# Designing a nanobody against a Spirochaetota protein

The target is a dinitrogenase iron-molybdenum cofactor biosynthesis domain-containing protein from Spirochaetota.

Target sequence: MKTAITIWNGRVAPVFDVARQCLLIENESRLEVPIPDGSAAFKASFFGDHSVSRVLCGAISREYENALVVSGIEVISFIAGPLEQVLDAWRAGNLVQAHFSMPGCGCRRRRCRNRGQGHSLNR

Starting nanobody, numbered sequentially along the chain: QVQLVESGGGLVQAGGSLRLSCAASGNILRIILVGWYRQTPGSQRELVATIEGDGGFDAGNTNYVDSVKGRFTISGDNAKNTVYLQMSSLKPEDTAVYYCNLFDFDPSVGELDEYWGQGTQVTVSS

Structure prediction before any mutation:
Amino acid sequence: MKTAITIWNGRVAPVFDVARQCLLIENESRLEVPIPDGSAAFKASFFGDHSVSRVLCGAISREYENALVVSGIEVISFIAGPLEQVLDAWRAGNLVQAHFSMPGCGCRRRRCRNRGQGHSLNR
Amino acid sequence: QVQLVESGGGLVQAGGSLRLSCAASGNILRIILVGWYRQTPGSQRELVATIEGDGGFDAGNTNYVDSVKGRFTISGDNAKNTVYLQMSSLKPEDTAVYYCNLFDFDPSVGELDEYWGQGTQVTVSS
Repeated sequence: MKTAITIWNGRVAPVFDVARQCLLIENESRLEVPIPDGSAAFKASFFGDHSVSRVLCGAISREYENALVVSGIEVISFIAGPLEQVLDAWRAGNLVQAHFSMPGCGCRRRRCRNRGQGHSLNR
Repeated sequence: QVQLVESGGGLVQAGGSLRLSCAASGNILRIILVGWYRQTPGSQRELVATIEGDGGFDAGNTNYVDSVKGRFTISGDNAKNTVYLQMSSLKPEDTAVYYCNLFDFDPSVGELDEYWGQGTQVTVSS
């Protein structure tokens, strides 16, 4: 499974729609790759060409999110913070967003899905 | 709709200082990102500095392009819906049109709306 995280200056990029760099992660490998300018469909194609199955990002418009989802890419959005802290939280199965930074929770469902139930780890 | 109006540009000698202001007006719902870009003729707009919104113009999550770190400071005033760029130790290379940019999130439709000001000229003479 390959994951892309949109980044800027050592942080998760605040807005996916205009992010210019991402970090590709597969197992222990990490690679920074520029994101080309383009339509939502073009960016979804870019991630598909890199075999990305999941995107972690900041805010994302419905248009861009829909393009990723239609291409079979899982989107985990409205994530903020320093890249390494976000990666550590994600690897620990403890990636959560601040409740106050997610207006319209019912529109997305992702915050509600992650609310402390957690991915129970089989140790 | 949101409107952004920049002010504070002008002519300044190298080594001088300027403070740019960007006043936001209109129906702001939830600020995701606000910041400053600059552009010289024949070039693309360059990101200068940003504040990640946390429901306002809080300066807690700021980022800068390397060429301005230590010289420029971005800050905000939630009571005035205004973001500032304090520029010091100005260099001729900082000569550009400076634009304010804001992303507002409309939770009712899940849309991000991007707004730009008209720009303010900064000219740094050697």

All structures and effects on binding described here are computed predictions, not laboratory measurements.

## The CDR3 and CDR1 loops

Q: How do F103Y and G110V, both in CDR3, alter the binder's recognition of the target?

A: Predicted recognition is about the same, and the starting design remains the running best. F103 rests against target V15 and V18, whereas Y103 keeps only V15. G110 grazes target R62, and V110 forms a backbone hydrogen bond to it. The pose shifts, with gains and losses elsewhere that may cancel.

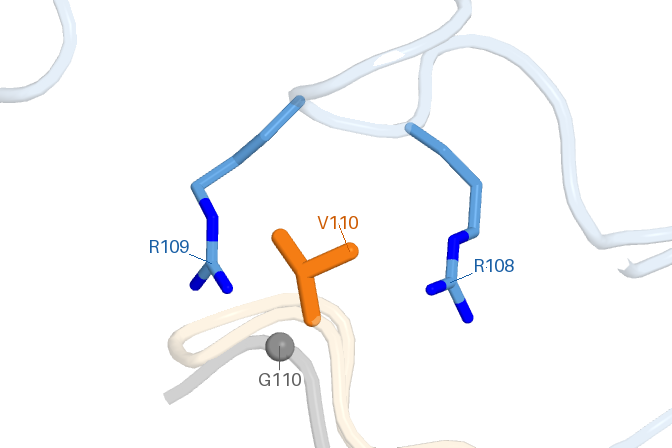
G110V near target R108 and R109, with the old binder overlaid on the new pose (old residue gray, new orange, target blue). These views use one predicted model apiece and draw its polar contacts as dashes; the text goes by what most predictions agree on, which may be fewer bonds.

Q: I need a binder at least as good as the running best. Does R30V in CDR1 with F105G in CDR3 clear that bar?

A: No, it is predicted to fall short. Glycine removes the ring that lies against target F78, while binder position 30 trades a glancing touch on target F100 for one on G104. Losing the aromatic packing may explain why the binder docks differently.

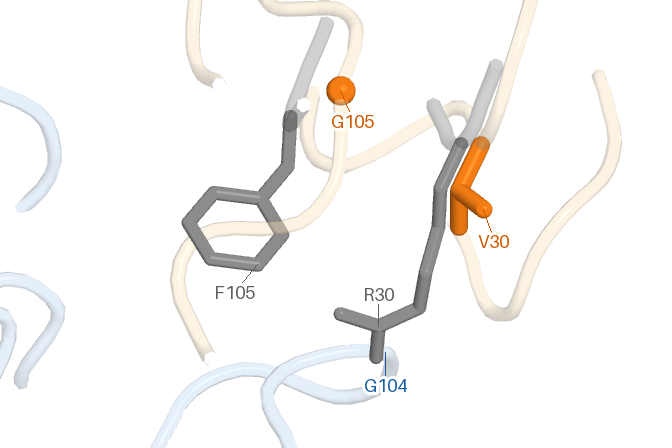
R30V and F105G with target G104, the old binder overlaid on the new pose.

Q: Are R30I and I32Y in CDR1 tolerated without loss of affinity?

A: No, predicted affinity drops sharply. I32 sits against target A59, where tyrosine may be too bulky. The variant cannot be placed reliably, however, so crowding is only a guess.

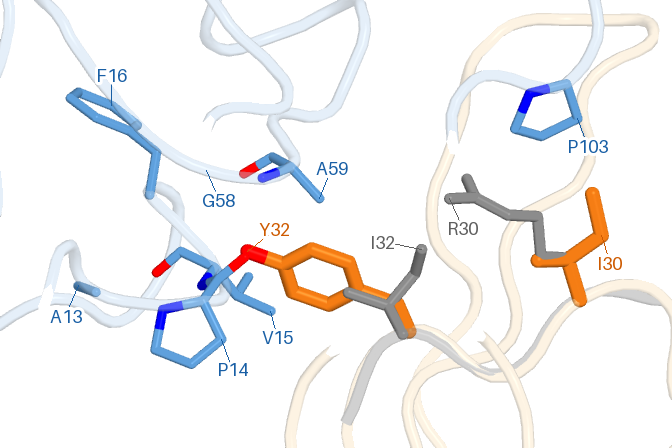
R30I and I32Y overlaid on the earlier pose, near target P14, V15, F16 and A59.

Q: Is the binder worse after L29H in CDR1 and F103H in CDR3?

A: No, it is predicted to bind better, and both changes carry forward. Binder position 29 has no stable contact before or after, and H103 meets target V15 and V18 just as phenylalanine does. The pose shifts, but these contacts do not explain the gain.

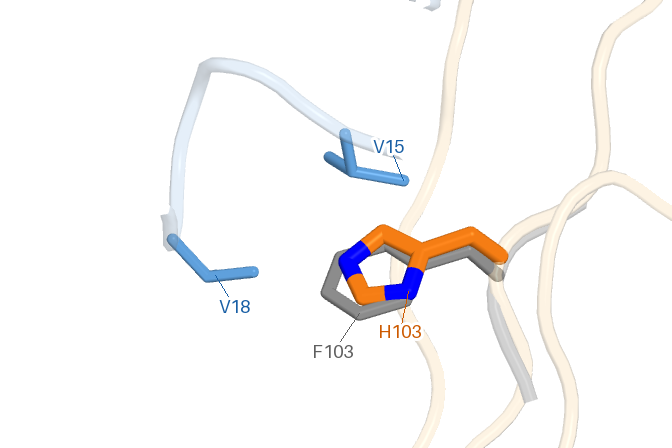
F103H beside target V15 and V18.

## CDR2 and the contacts along CDR3

Q: How should E52D in CDR2 with V109I in CDR3 rank against the running best?

A: Above it in predicted binding, so both changes are kept. The shorter D52 stays against target P14 but gives up the salt bridge to R11. I109 retains the backbone hydrogen bond to target R62. As the pose shifts, framework L47 reaches target R20 and contacts with target F100 disappear. The binder may settle more comfortably overall, though neither change can be credited alone.

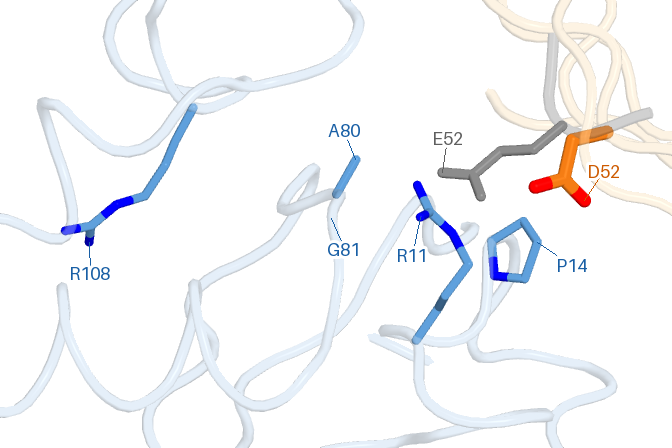
E52D with target residues including R11 and P14.

Q: Do H103R and I109T in CDR3 improve binding?

A: No, the prediction is a large regression, with no dependable pose. Arginine puts a long, charged chain where H103 meets the nonpolar target V15 and V18, a plausible mismatch. I109 bonds to target R62 through backbone, which threonine could in principle preserve, but its effect is not isolated.

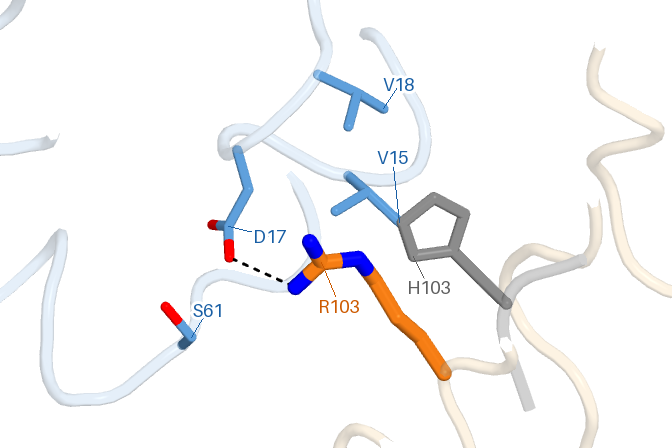
H103R near target V15, D17, V18 and S61.

Q: What do F105N and E114I in CDR3 do to recognition?

A: Modelled recognition worsens. N105 leaves target F78 and hydrogen bonds to the backbone of target P103 and G104. E114 only brushes target V18, whereas I114 contacts target A59 and C112 and pairs with the backbone of R113 and R115. These new contacts belong to a different pose and apparently do not make up for the old arrangement.

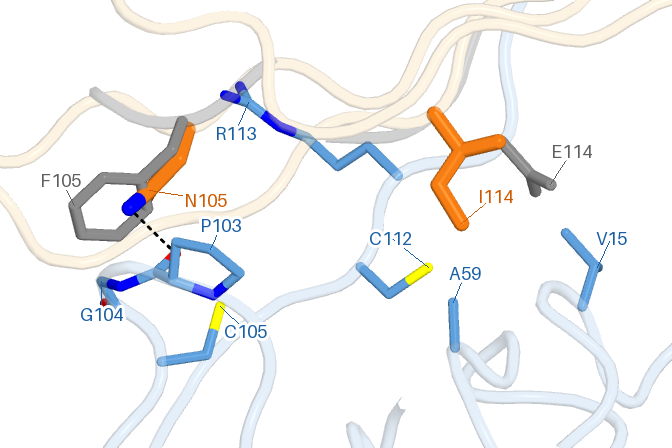
F105N and E114I near target A59, P103, G104, C112 and R113, the old binder overlaid on the new pose.

## Around target P14 and A59

Q: Does T50Y in CDR2 with L112F in CDR3 at least match the running best?

A: No, it is predicted to fall far short. T50 hardly reaches target W8, while Y50 lies against W8 and P14 and hydrogen bonds to R11. But the binder docks differently: L112 nestles against target A59, I60 and S61, whereas F112 meets target F78 and C112. Either larger ring may be incompatible with the earlier fit.

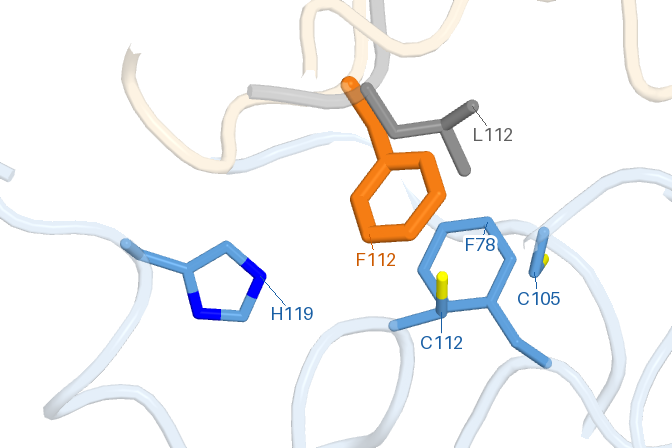
L112F near target F78 and C112, the old binder overlaid on the new pose.

Q: Can CDR2 take D52L and D54L without losing affinity?

A: No, the expected loss is large. L52 keeps only a faint touch on target P14, while position 54, previously without a stable partner, meets target M102 and P103. Binder I32, L47 and N61 lose target A59, R20 and R11, respectively. The added hydrophobic side chains may draw the loop into a poorer position.

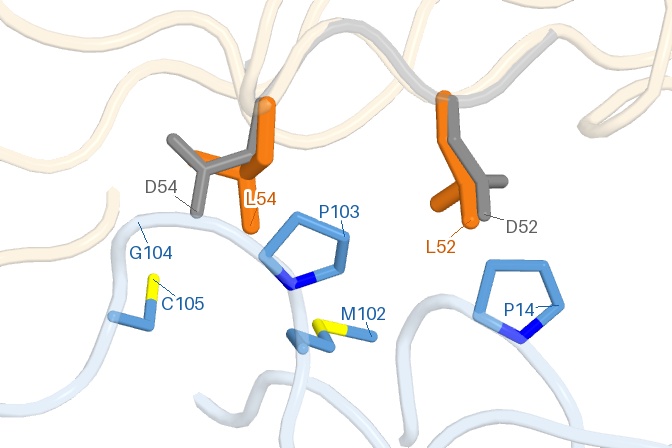
D52L and D54L near target P14, M102 and P103, the old binder overlaid on the new pose.

Q: Do R30S in CDR1 and L112I in CDR3 make a worse binder?

A: Yes, a far worse one in the prediction. Neither R30 nor S30 holds a lasting contact. I112 keeps target A59, I60 and S61 and adds V15. The shifted pose gains a salt bridge from binder D52 to target R11, but binder L33, L47 and N63 lose target V15, R20 and W8, respectively. Isoleucine branches closer to the backbone than leucine, which may disturb the surrounding fit.

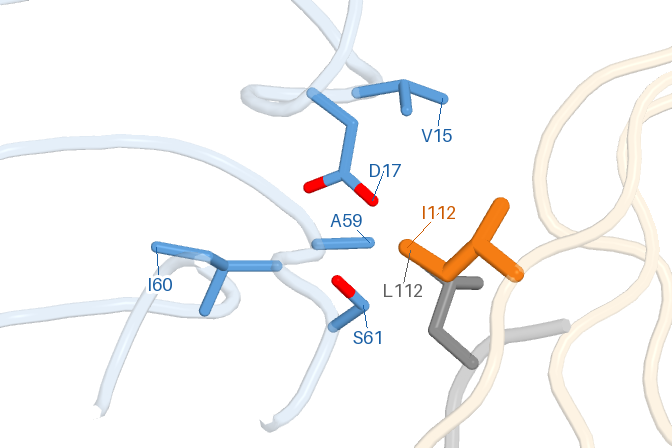
L112I among target V15, A59, I60 and S61.

Q: Where does D52I in CDR2 with L112I in CDR3 rank?

A: Far below the running best in predicted binding. I52 keeps target P14 and adds R11, and I112 again adds target V15 to leucine's contacts, but the pose is different. Two large losses sharing L112I cast suspicion on it without isolating it.

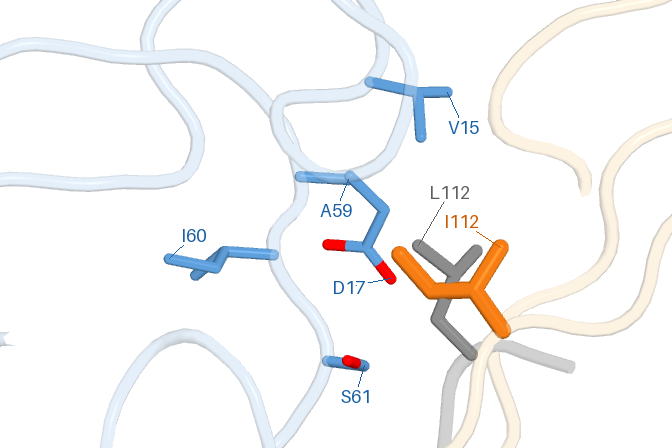
L112I with target V15, D17, A59, I60 and S61.

Q: Is I32M in CDR1 with D52P in CDR2 an improvement?

A: No, computed binding declines. I32 now touches target P14, V15 and A59, whereas M32 keeps only A59 and reaches M102. P52 still meets target P14. Methionine may fill this nonpolar patch less well, or proline may constrain CDR2 as the pose shifts.

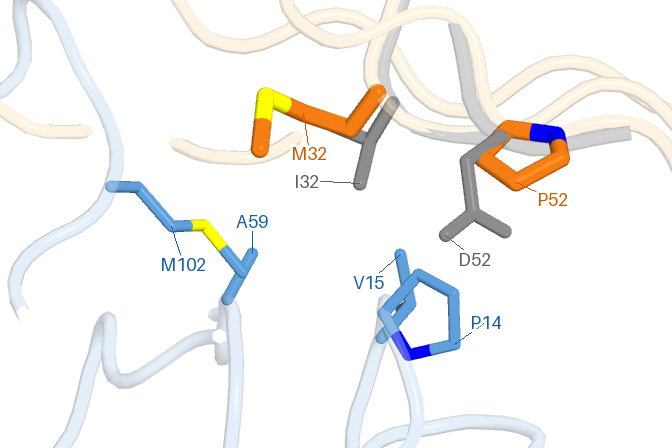
I32M and D52P with target P14, V15, A59 and M102.

Q: How do G110T and L112K in CDR3 affect recognition?

A: Predicted recognition worsens greatly, and no reliable pose emerges. Lysine may bury a charge where leucine fits against target A59, I60 and S61. Threonine may also restrict the loop where glycine skims target R62.

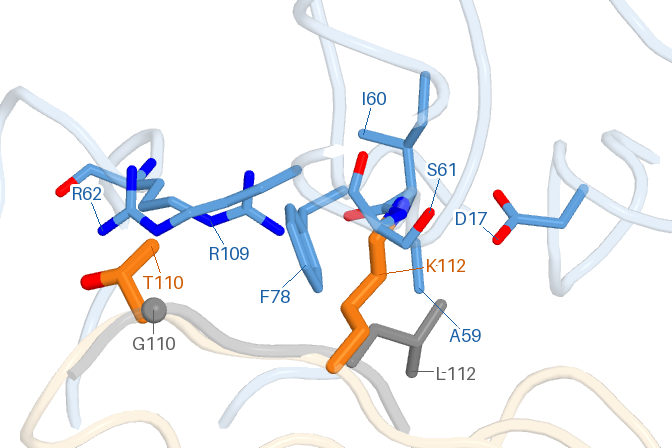
G110T and L112K overlaid on the earlier pose, near target A59, I60, S61 and R62.

## CDR2 beside target W8

Q: Is a variant with T50D and D54N in CDR2 at least as good as the running best?

A: No, its modelled binding is weaker. D50 turns a marginal touch on target W8 into packing and a hydrogen bond, and N54 picks up target M102. In the shifted pose, framework N63 loses its hydrogen bond to target N9, although binder T62 gains one through backbone. Stripping water from the new aspartate may cost more than these contacts repay.

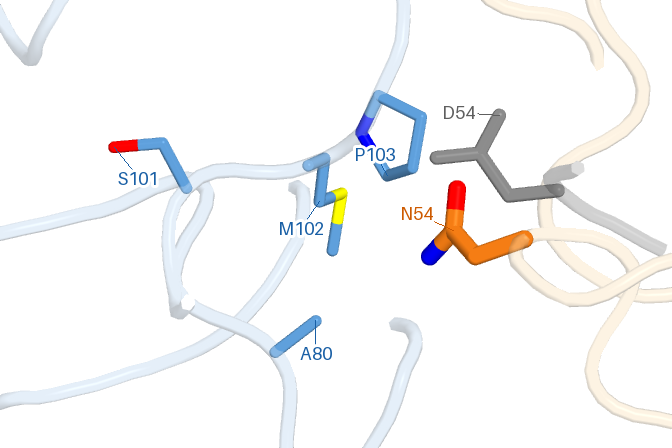
D54N near target S101, M102 and P103.

Q: Is affinity preserved with R30G in CDR1 and T50D in CDR2?

A: No, predicted affinity falls. G30 just grazes target F100, and D50 now forms a salt bridge with target R11. The pose shifts, breaking the salt bridge from binder E111 to target R62, the N63 hydrogen bond to target N9 and the L47 contact with target R20. Both T50D variants lose that N63 bond, suggesting that aspartate unsettles this region.

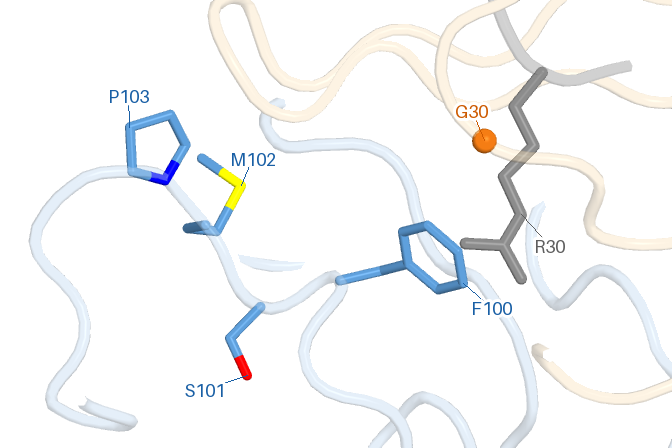
R30G near target F100, S101, M102 and P103.

## The whole interface

The best design carries L29H, E52D, F103H and V109I. It is predicted to bind far better than the start, with a confidently modelled interface.

Final sequence: QVQLVESGGGLVQAGGSLRLSCAASGNIHRIILVGWYRQTPGSQRELVATIDGDGGFDAGNTNYVDSVKGRFTISGDNAKNTVYLQMSSLKPEDTAVYYCNLHDFDPSIGELDEYWGQGTQVTVSS

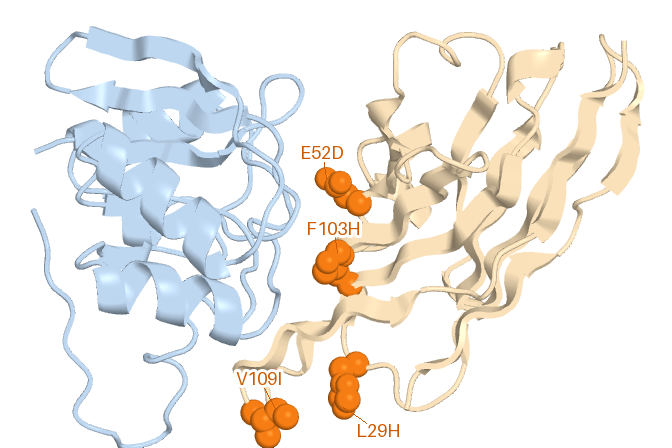
The final complex, with the target pale blue, the binder pale orange and side chains that differ from the start as orange spheres.

Because every trial pairs two changes, preferences at single positions are inferences. The predictions favor closely fitting nonpolar side chains: binder I32 and L33 against target P14 and V15, L112 against target A59, I60 and S61, and aromatic F105 against target F78. At binder position 103 they favor a ring, histidine in the best design, facing target V15 and V18.

Around this core, they favor a short aspartate at 52 beside target P14 and a small, neutral threonine at 50. Binder E111 and I109 hold target R62 through a salt bridge and a backbone hydrogen bond. Framework L47 meets target R20, N61 meets target R11, and N63 meets target W8 and N9.

The predictions disfavor variants with long positive side chains at 103 or 112, no ring at 105, tyrosine or methionine at 32, nonpolar residues at 52, or tyrosine or aspartate at 50. Even isoleucine at 112 is suspect, as is replacing R30 despite its scant contact. Above all, they favor preserving the overall fit over adding contacts that displace it.